Interviewer: What is the target, and where is the site?

Designer: It is the sulfur carrier subunit of molybdopterin synthase. Our binder, a nanobody, sits against helices, a strand and adjoining loops. All structures and binding outcomes here are computed, not measured.

Interviewer: The target's sequence is: MDDLGSDIKAVKIKLLFFGSLAESMGEREIEVVLSKGTTISQLLDRFQLSDIVNNGVKVAINGEIIQNHGEIIADSSEVAFLPPFSGG

The nanobody starts as: EVQLVESGGGLVQPGGSLTLSCAASGFSIEFWNMAWYRQAPGKKRELVAGIDSKGSTKYMDSVKGRFTISRDNAKNSVYLQMNSLRAEDTAVYYCARLFPTDTYGISNVTSWGQGTLVTVSS

Computed backbone of the complex, before any changes:
């Protein structure tokens, strides 16, 4: 099924949703599989999350807010979406 | 809790029309891909139509030009307008929520409705 090269080509990450965003998503956490080399910007586009980030939701990777969305996402990363206002 | 509730199924003559509705609760559909699948007796569940969060649509070949999927994010609802119905459209129709990716594979479905029966009589 998989060759040895294709097993290395994917990463598994967690998306974490906080506050009112968790309510709107209906989930607090989802696990997703991405191609190796996927950037934050590509993740946002594929999962159609670019609009919420453009409207002020901040992105954090492993607890650190990231300004450069061209950064490649490593395997086992936790990518958190943090609303700019506490909404619950 | 996430729920999808379909309505609008029923008995219709060949050539007739039905509108299916899917009311979502427990989440906002605006962030998710949504789709209609159907399952006829003895067959596997298959994609009928999908619509992504930006409104882009996809249809199985046999329904193109006859069926239209739409979403109304303000009403948290998805619709399937079915025109020119045929006997082969007889099936249970399911509303589905999918990961917001660019694929509609059944493995991407995160939540199913209970289904609504459409019967196209001879």
């Amino acid at each position: 099924m998989d060759d040895l090269g294709s097993d290395i080509k994917a990463v598994k990450i967690k998306l974490l949703f906080f506050g009112s965003l968790a309510e709107s998503m209906g989930e607090r956490e989802i696990e997703v599989v991405l191609s190796k080399g996927t950037t934050i910007s590509q993740l946002l586009d594929r999962f159609q999350l670019s609009d919420i980030v453009n409207n002020g939701v901040k992105v954090a990777i492993n607890g650190e807010i990231i300004q450069n969305h061209g950064e490649i996402i490593a395997d086992s990363s936790e990518v958190a979406f943090l609303p700019p206002f506490s909404g619950g | 809790e996430v729920q999808l509730v379909e309505s609008g199924g029923g008995l219709v003559q060949p050539g007739g029309s039905l509108t299916l509705s899917c009311a979502a609760s427990g989440f906002s559909i605006e962030f998710w891909n949504m789709a209609w699948y159907r399952q006829a007796p003895g067959k596997k569940r298959e994609l009928v139509a999908g619509i992504d969060s930006k409104g882009s649509t996809k249809y199985m070949d046999s329904v193109k030009g006859r069926f239209t999927i739409s979403r109304d994010n303000a009403k948290n609802s998805v619709y399937l307008q079915m025109n020119s119905l045929r006997a082969e459209d007889t099936a249970v129709y399911y509303c589905a929520r999918l990961f917001p990716t660019d694929t509609y594979g059944i493995s991407n479905v995160t939540s199913w409705g209970q289904g609504t029966l459409v019967t196209v009589s001879s």

Numbering is sequential along each chain, with no antibody scheme. So, up, down, or flat: binding after G26E in the binder's CDR1?

Designer: Flat, by prediction. Glycine and glutamate alike only graze target E23 and G26, so the added charge seems to have little to act on. The starting design remains the current lead.

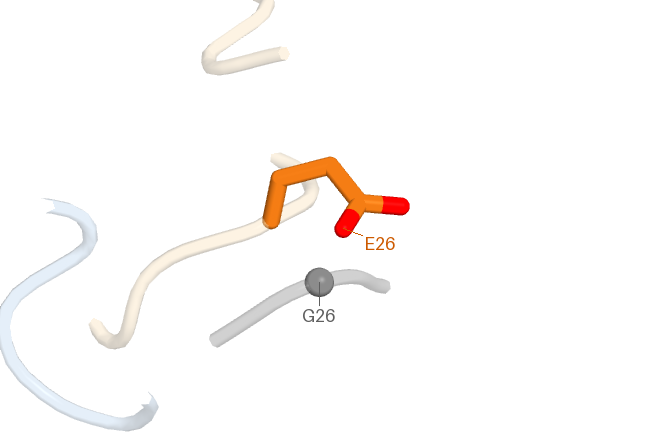
G26E, old side chain gray and new orange; target residues, blue in other close-ups, are too distant to be drawn. In every panel, a dashed line is a polar contact in that particular model; the text follows the consensus of the predictions, so the two can differ.

Interviewer: Will the target be bound less tightly after S53F in CDR2?

Designer: Yes, less tightly, as modelled. Serine hydrogen-bonds to target Q48 through both backbone and side chain, while the mutant cannot be placed reliably. A bulky ring with no hydroxyl probably suits this polar spot poorly.

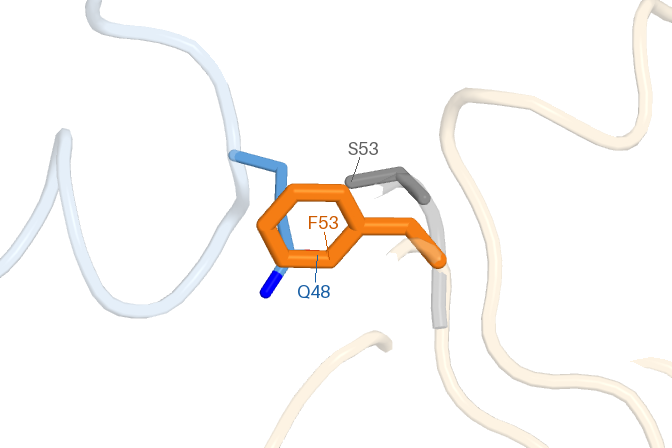
S53F, with target Q48.

Interviewer: Does D52L, next door, weaken or strengthen the grip?

Designer: It weakens the predicted grip. Aspartate only brushes target Q48, and the mutant's placement is uncertain, so the contacts don't explain the loss.

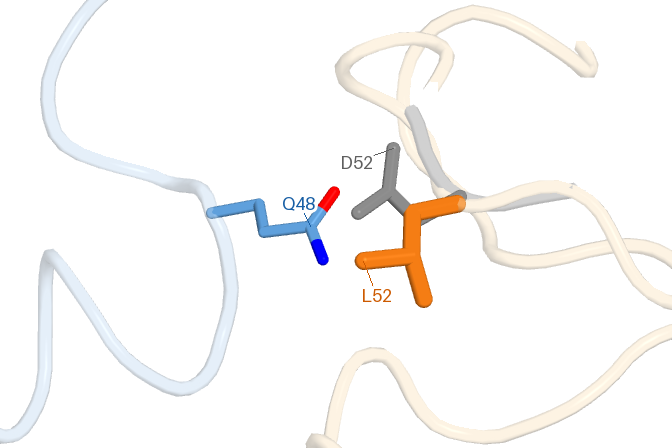
D52L laid onto the earlier pose, with target Q48.

Interviewer: Up, down, or flat after F31S in CDR1?

Designer: Predicted binding goes down. Phenylalanine lies against target S24 and M25; with serine, no dependable arrangement emerges. A small polar group presumably cannot replace the ring's broad nonpolar surface.

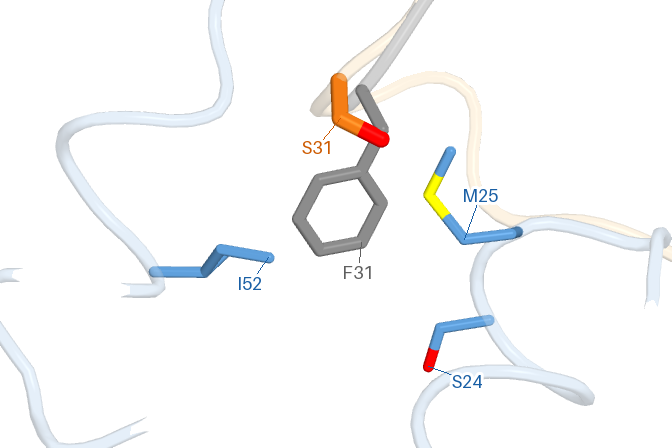
F31S laid onto the earlier pose, with target S24, M25 and I52.

Interviewer: Is the target held less tightly after P100L in CDR3?

Designer: Yes, that is the prediction. Proline rests against target F47, whereas the leucine mutant's position is unclear. Proline fits well against aromatic rings and restricts the backbone, and either property might matter.

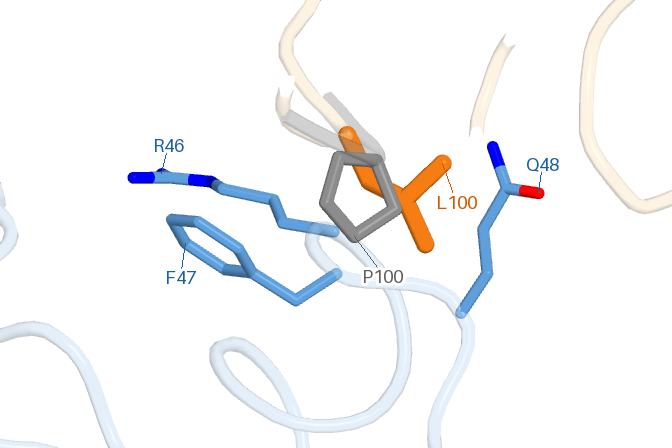
P100L laid onto the earlier pose, with target R46, F47 and Q48.

Interviewer: Could you tell me whether F99L, also in CDR3, weakens or strengthens binding?

Designer: It greatly strengthens computed binding. Phenylalanine meets I30 on the target's strand, and leucine meets V32 instead. Both contacts are hydrophobic, so the smaller, branched shape probably fits better. This mutant becomes the current lead.

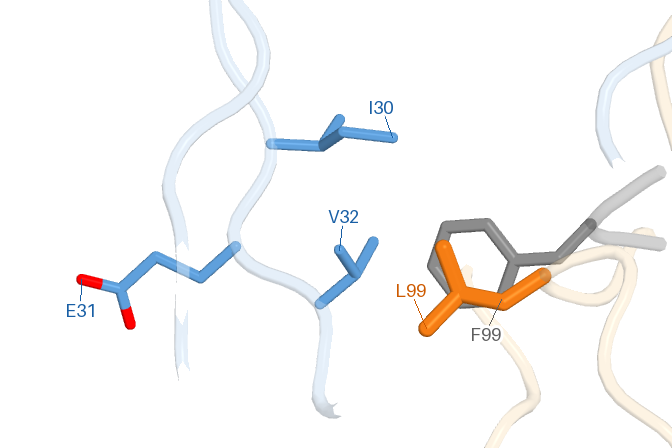
F99L, with target I30, E31 and V32.

Interviewer: E30F in CDR1: up, down, or flat?

Designer: Up, in the prediction. Glutamate hardly reaches target Q48, but phenylalanine lies against it, plausibly offering the glutamine a broad face. Binder F31 also gains contact with target I52. The current lead now carries E30F and F99L.

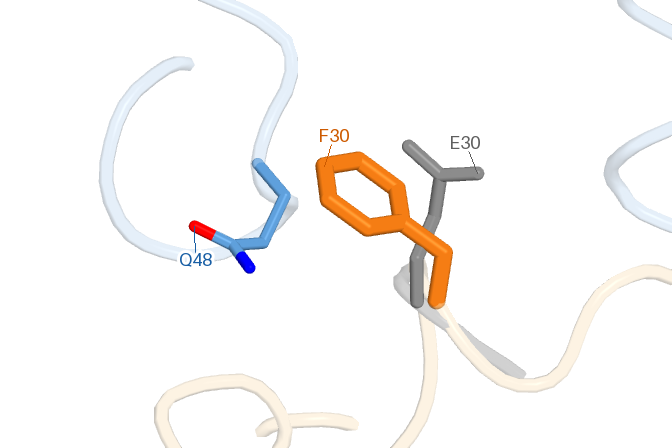
E30F, with target Q48.

Interviewer: Will binding be looser after F27L in the same loop?

Designer: Yes, it is expected to be far looser. Phenylalanine only skims target E23 through G26, and the mutant has no trustworthy placement. Direct contacts don't account for this; perhaps the ring supports the shape of CDR1.

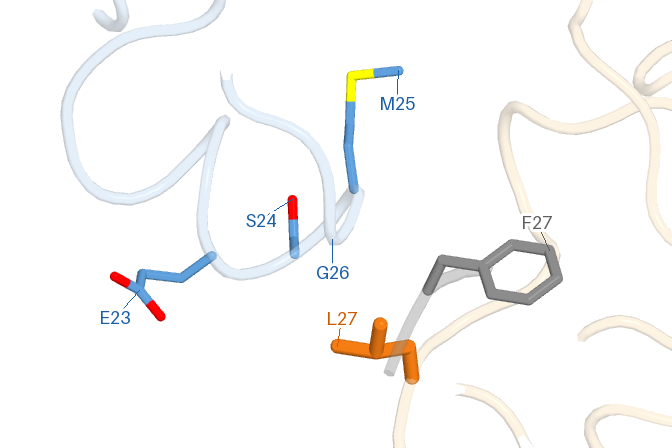
F27L, with target E23, S24, M25 and G26.

Interviewer: Does the binder mutation G26Y weaken or strengthen the grip?

Designer: Neither, the modelled grip is essentially unchanged. Tyrosine, like glycine, stays at the fringe of target E23 and G26, apparently finding nothing useful for its ring. The current lead keeps glycine.

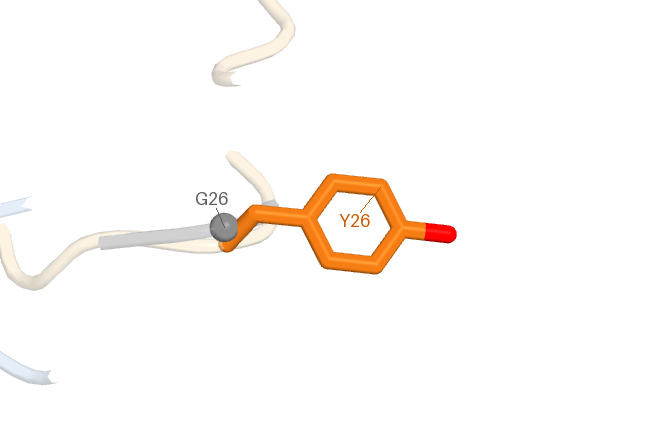
G26Y, with no target residue near enough to draw.

Interviewer: Up, down, or flat for F31N?

Designer: Sharply down, as computed. In the current lead, this ring nestles among target L21, S24, M25, L49 and I52. Asparagine leaves the binding arrangement uncertain, and its amide is likely a poor match for that largely hydrophobic patch.

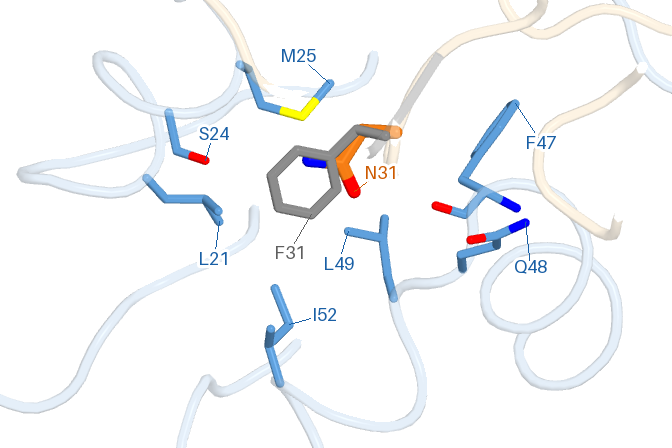
F31N, with target L21, S24, M25, F47, Q48, L49 and I52.

Interviewer: Will the target be bound less tightly after K54R in CDR2?

Designer: Yes, less tightly, by prediction. Lysine forms a salt bridge with target D45 and leans on Q48. Arginine trades both for a hydrogen bond to the D45 backbone. The charge is the same, so geometry seems to matter.

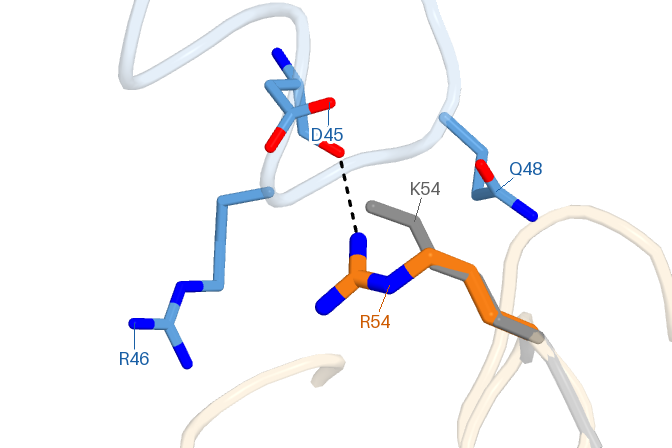
K54R, with target D45, R46 and Q48.

Interviewer: Does P100F weaken or strengthen the hold?

Designer: It greatly weakens the predicted hold. Proline contacts target R46 and F47; phenylalanine keeps F47, loses R46 and reaches M25 and I30. Those new hydrophobic contacts bring no net benefit. Since leucine also loses here, proline's compactness or rigidity may be what counts.

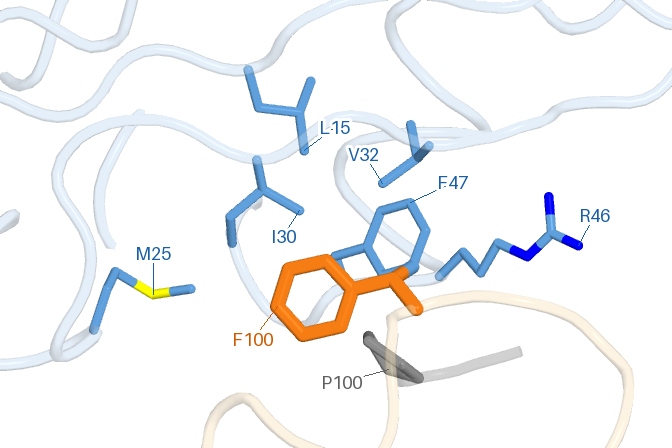
P100F, with target L15, M25, I30, V32, R46 and F47.

Interviewer: Binding after F30A: up, down, or flat?

Designer: Far down, as modelled. The ring's contact with target Q48 dwindles to almost nothing with alanine. That suggests E30F helps by supplying a ring, beyond simply removing a negative charge.

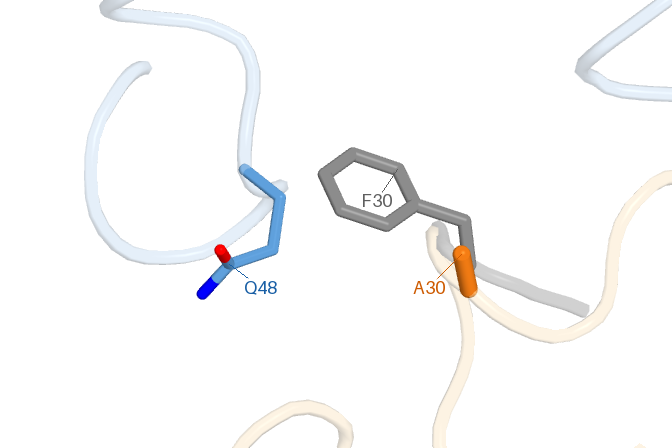
F30A, with target Q48.

Interviewer: Is the target held less tightly after S53N?

Designer: No, more tightly, the prediction says. Asparagine keeps serine's packing and backbone hydrogen bond with target Q48, and adds a hydrogen bond to the target's R46 backbone, probably thanks to its longer reach.

Other binder residues adjust too. The F30 backbone bonds to target Q48, R97 settles against target E27, and K54 leaves Q48 while bonding to the backbone of target D45. N53 joins the current lead.

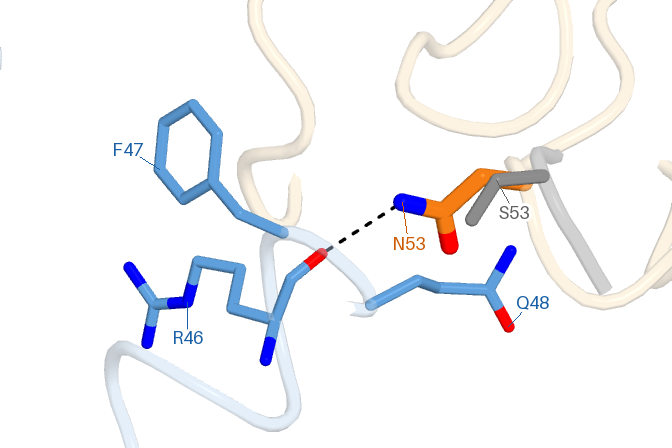
S53N, with target R46, F47 and Q48.

Interviewer: Could you tell me whether F31M weakens or strengthens the grip?

Designer: It weakens the computed grip considerably. Methionine retains target S24 and M25 but loses L49 and I52, and binder R97 loses its packing against target E27. Hydrophobicity alone seems insufficient without the ring's breadth.

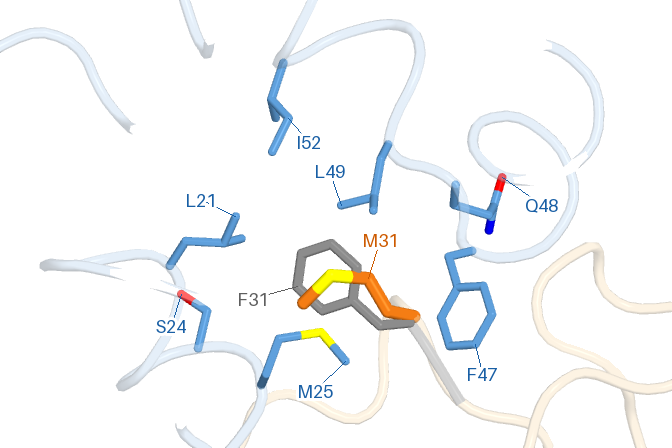
F31M, with target L21, S24, M25, F47, Q48, L49 and I52.

Interviewer: Up, down, or flat after W32Y in CDR1?

Designer: Predicted binding falls steeply. Tryptophan hydrogen-bonds to the target's M25 backbone and lies against M25, E27 and I30. The tyrosine mutant cannot be positioned with confidence. It probably cannot reproduce the indole's combination of a wide surface and a well-placed NH.

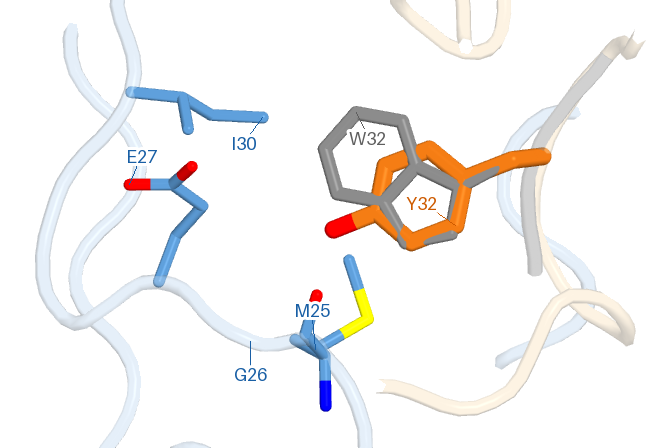
W32Y laid onto the earlier pose, with target M25, G26, E27 and I30.

Interviewer: Which design ranks best overall?

Designer: The one with E30F, S53N and F99L, predicted to bind far better than the start, with a confidently modelled interface. Its sequence is: EVQLVESGGGLVQPGGSLTLSCAASGFSIFFWNMAWYRQAPGKKRELVAGIDNKGSTKYMDSVKGRFTISRDNAKNSVYLQMNSLRAEDTAVYYCARLLPTDTYGISNVTSWGQGTLVTVSS

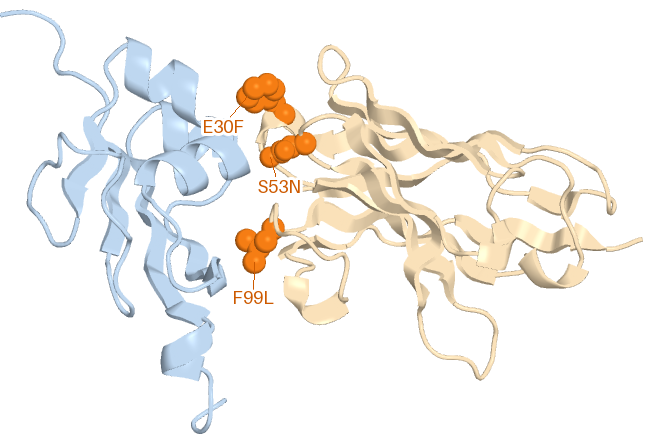
The whole final complex, target pale blue and binder pale orange, with side chains that differ from the start as orange spheres.

Interviewer: What does this target want from a binder?

Designer: The predictions favor an aromatic CDR1: F30 against target Q48, F31 spanning target S24, M25, L49 and I52, and W32 bonding to the target's M25 backbone. In CDR2 they favor polar partners, with N53 reaching target R46 and Q48, and K54 pairing with target D45. In CDR3 they prefer modestly sized nonpolar residues, L99 against target V32 and P100 against target R46 and F47.

Binder R97 also forms a salt bridge with target E27, binder S28 makes a backbone hydrogen bond with target S24, and framework V2 touches target G26, though no mutant tests these.

Binder position 26 tolerates both replacements tried. Elsewhere in the binder, the predictions argue against shrinking the rings at 27 and 30 to 32, or placing leucine at 52, phenylalanine at 53, arginine at 54 or a larger hydrophobic residue at 100.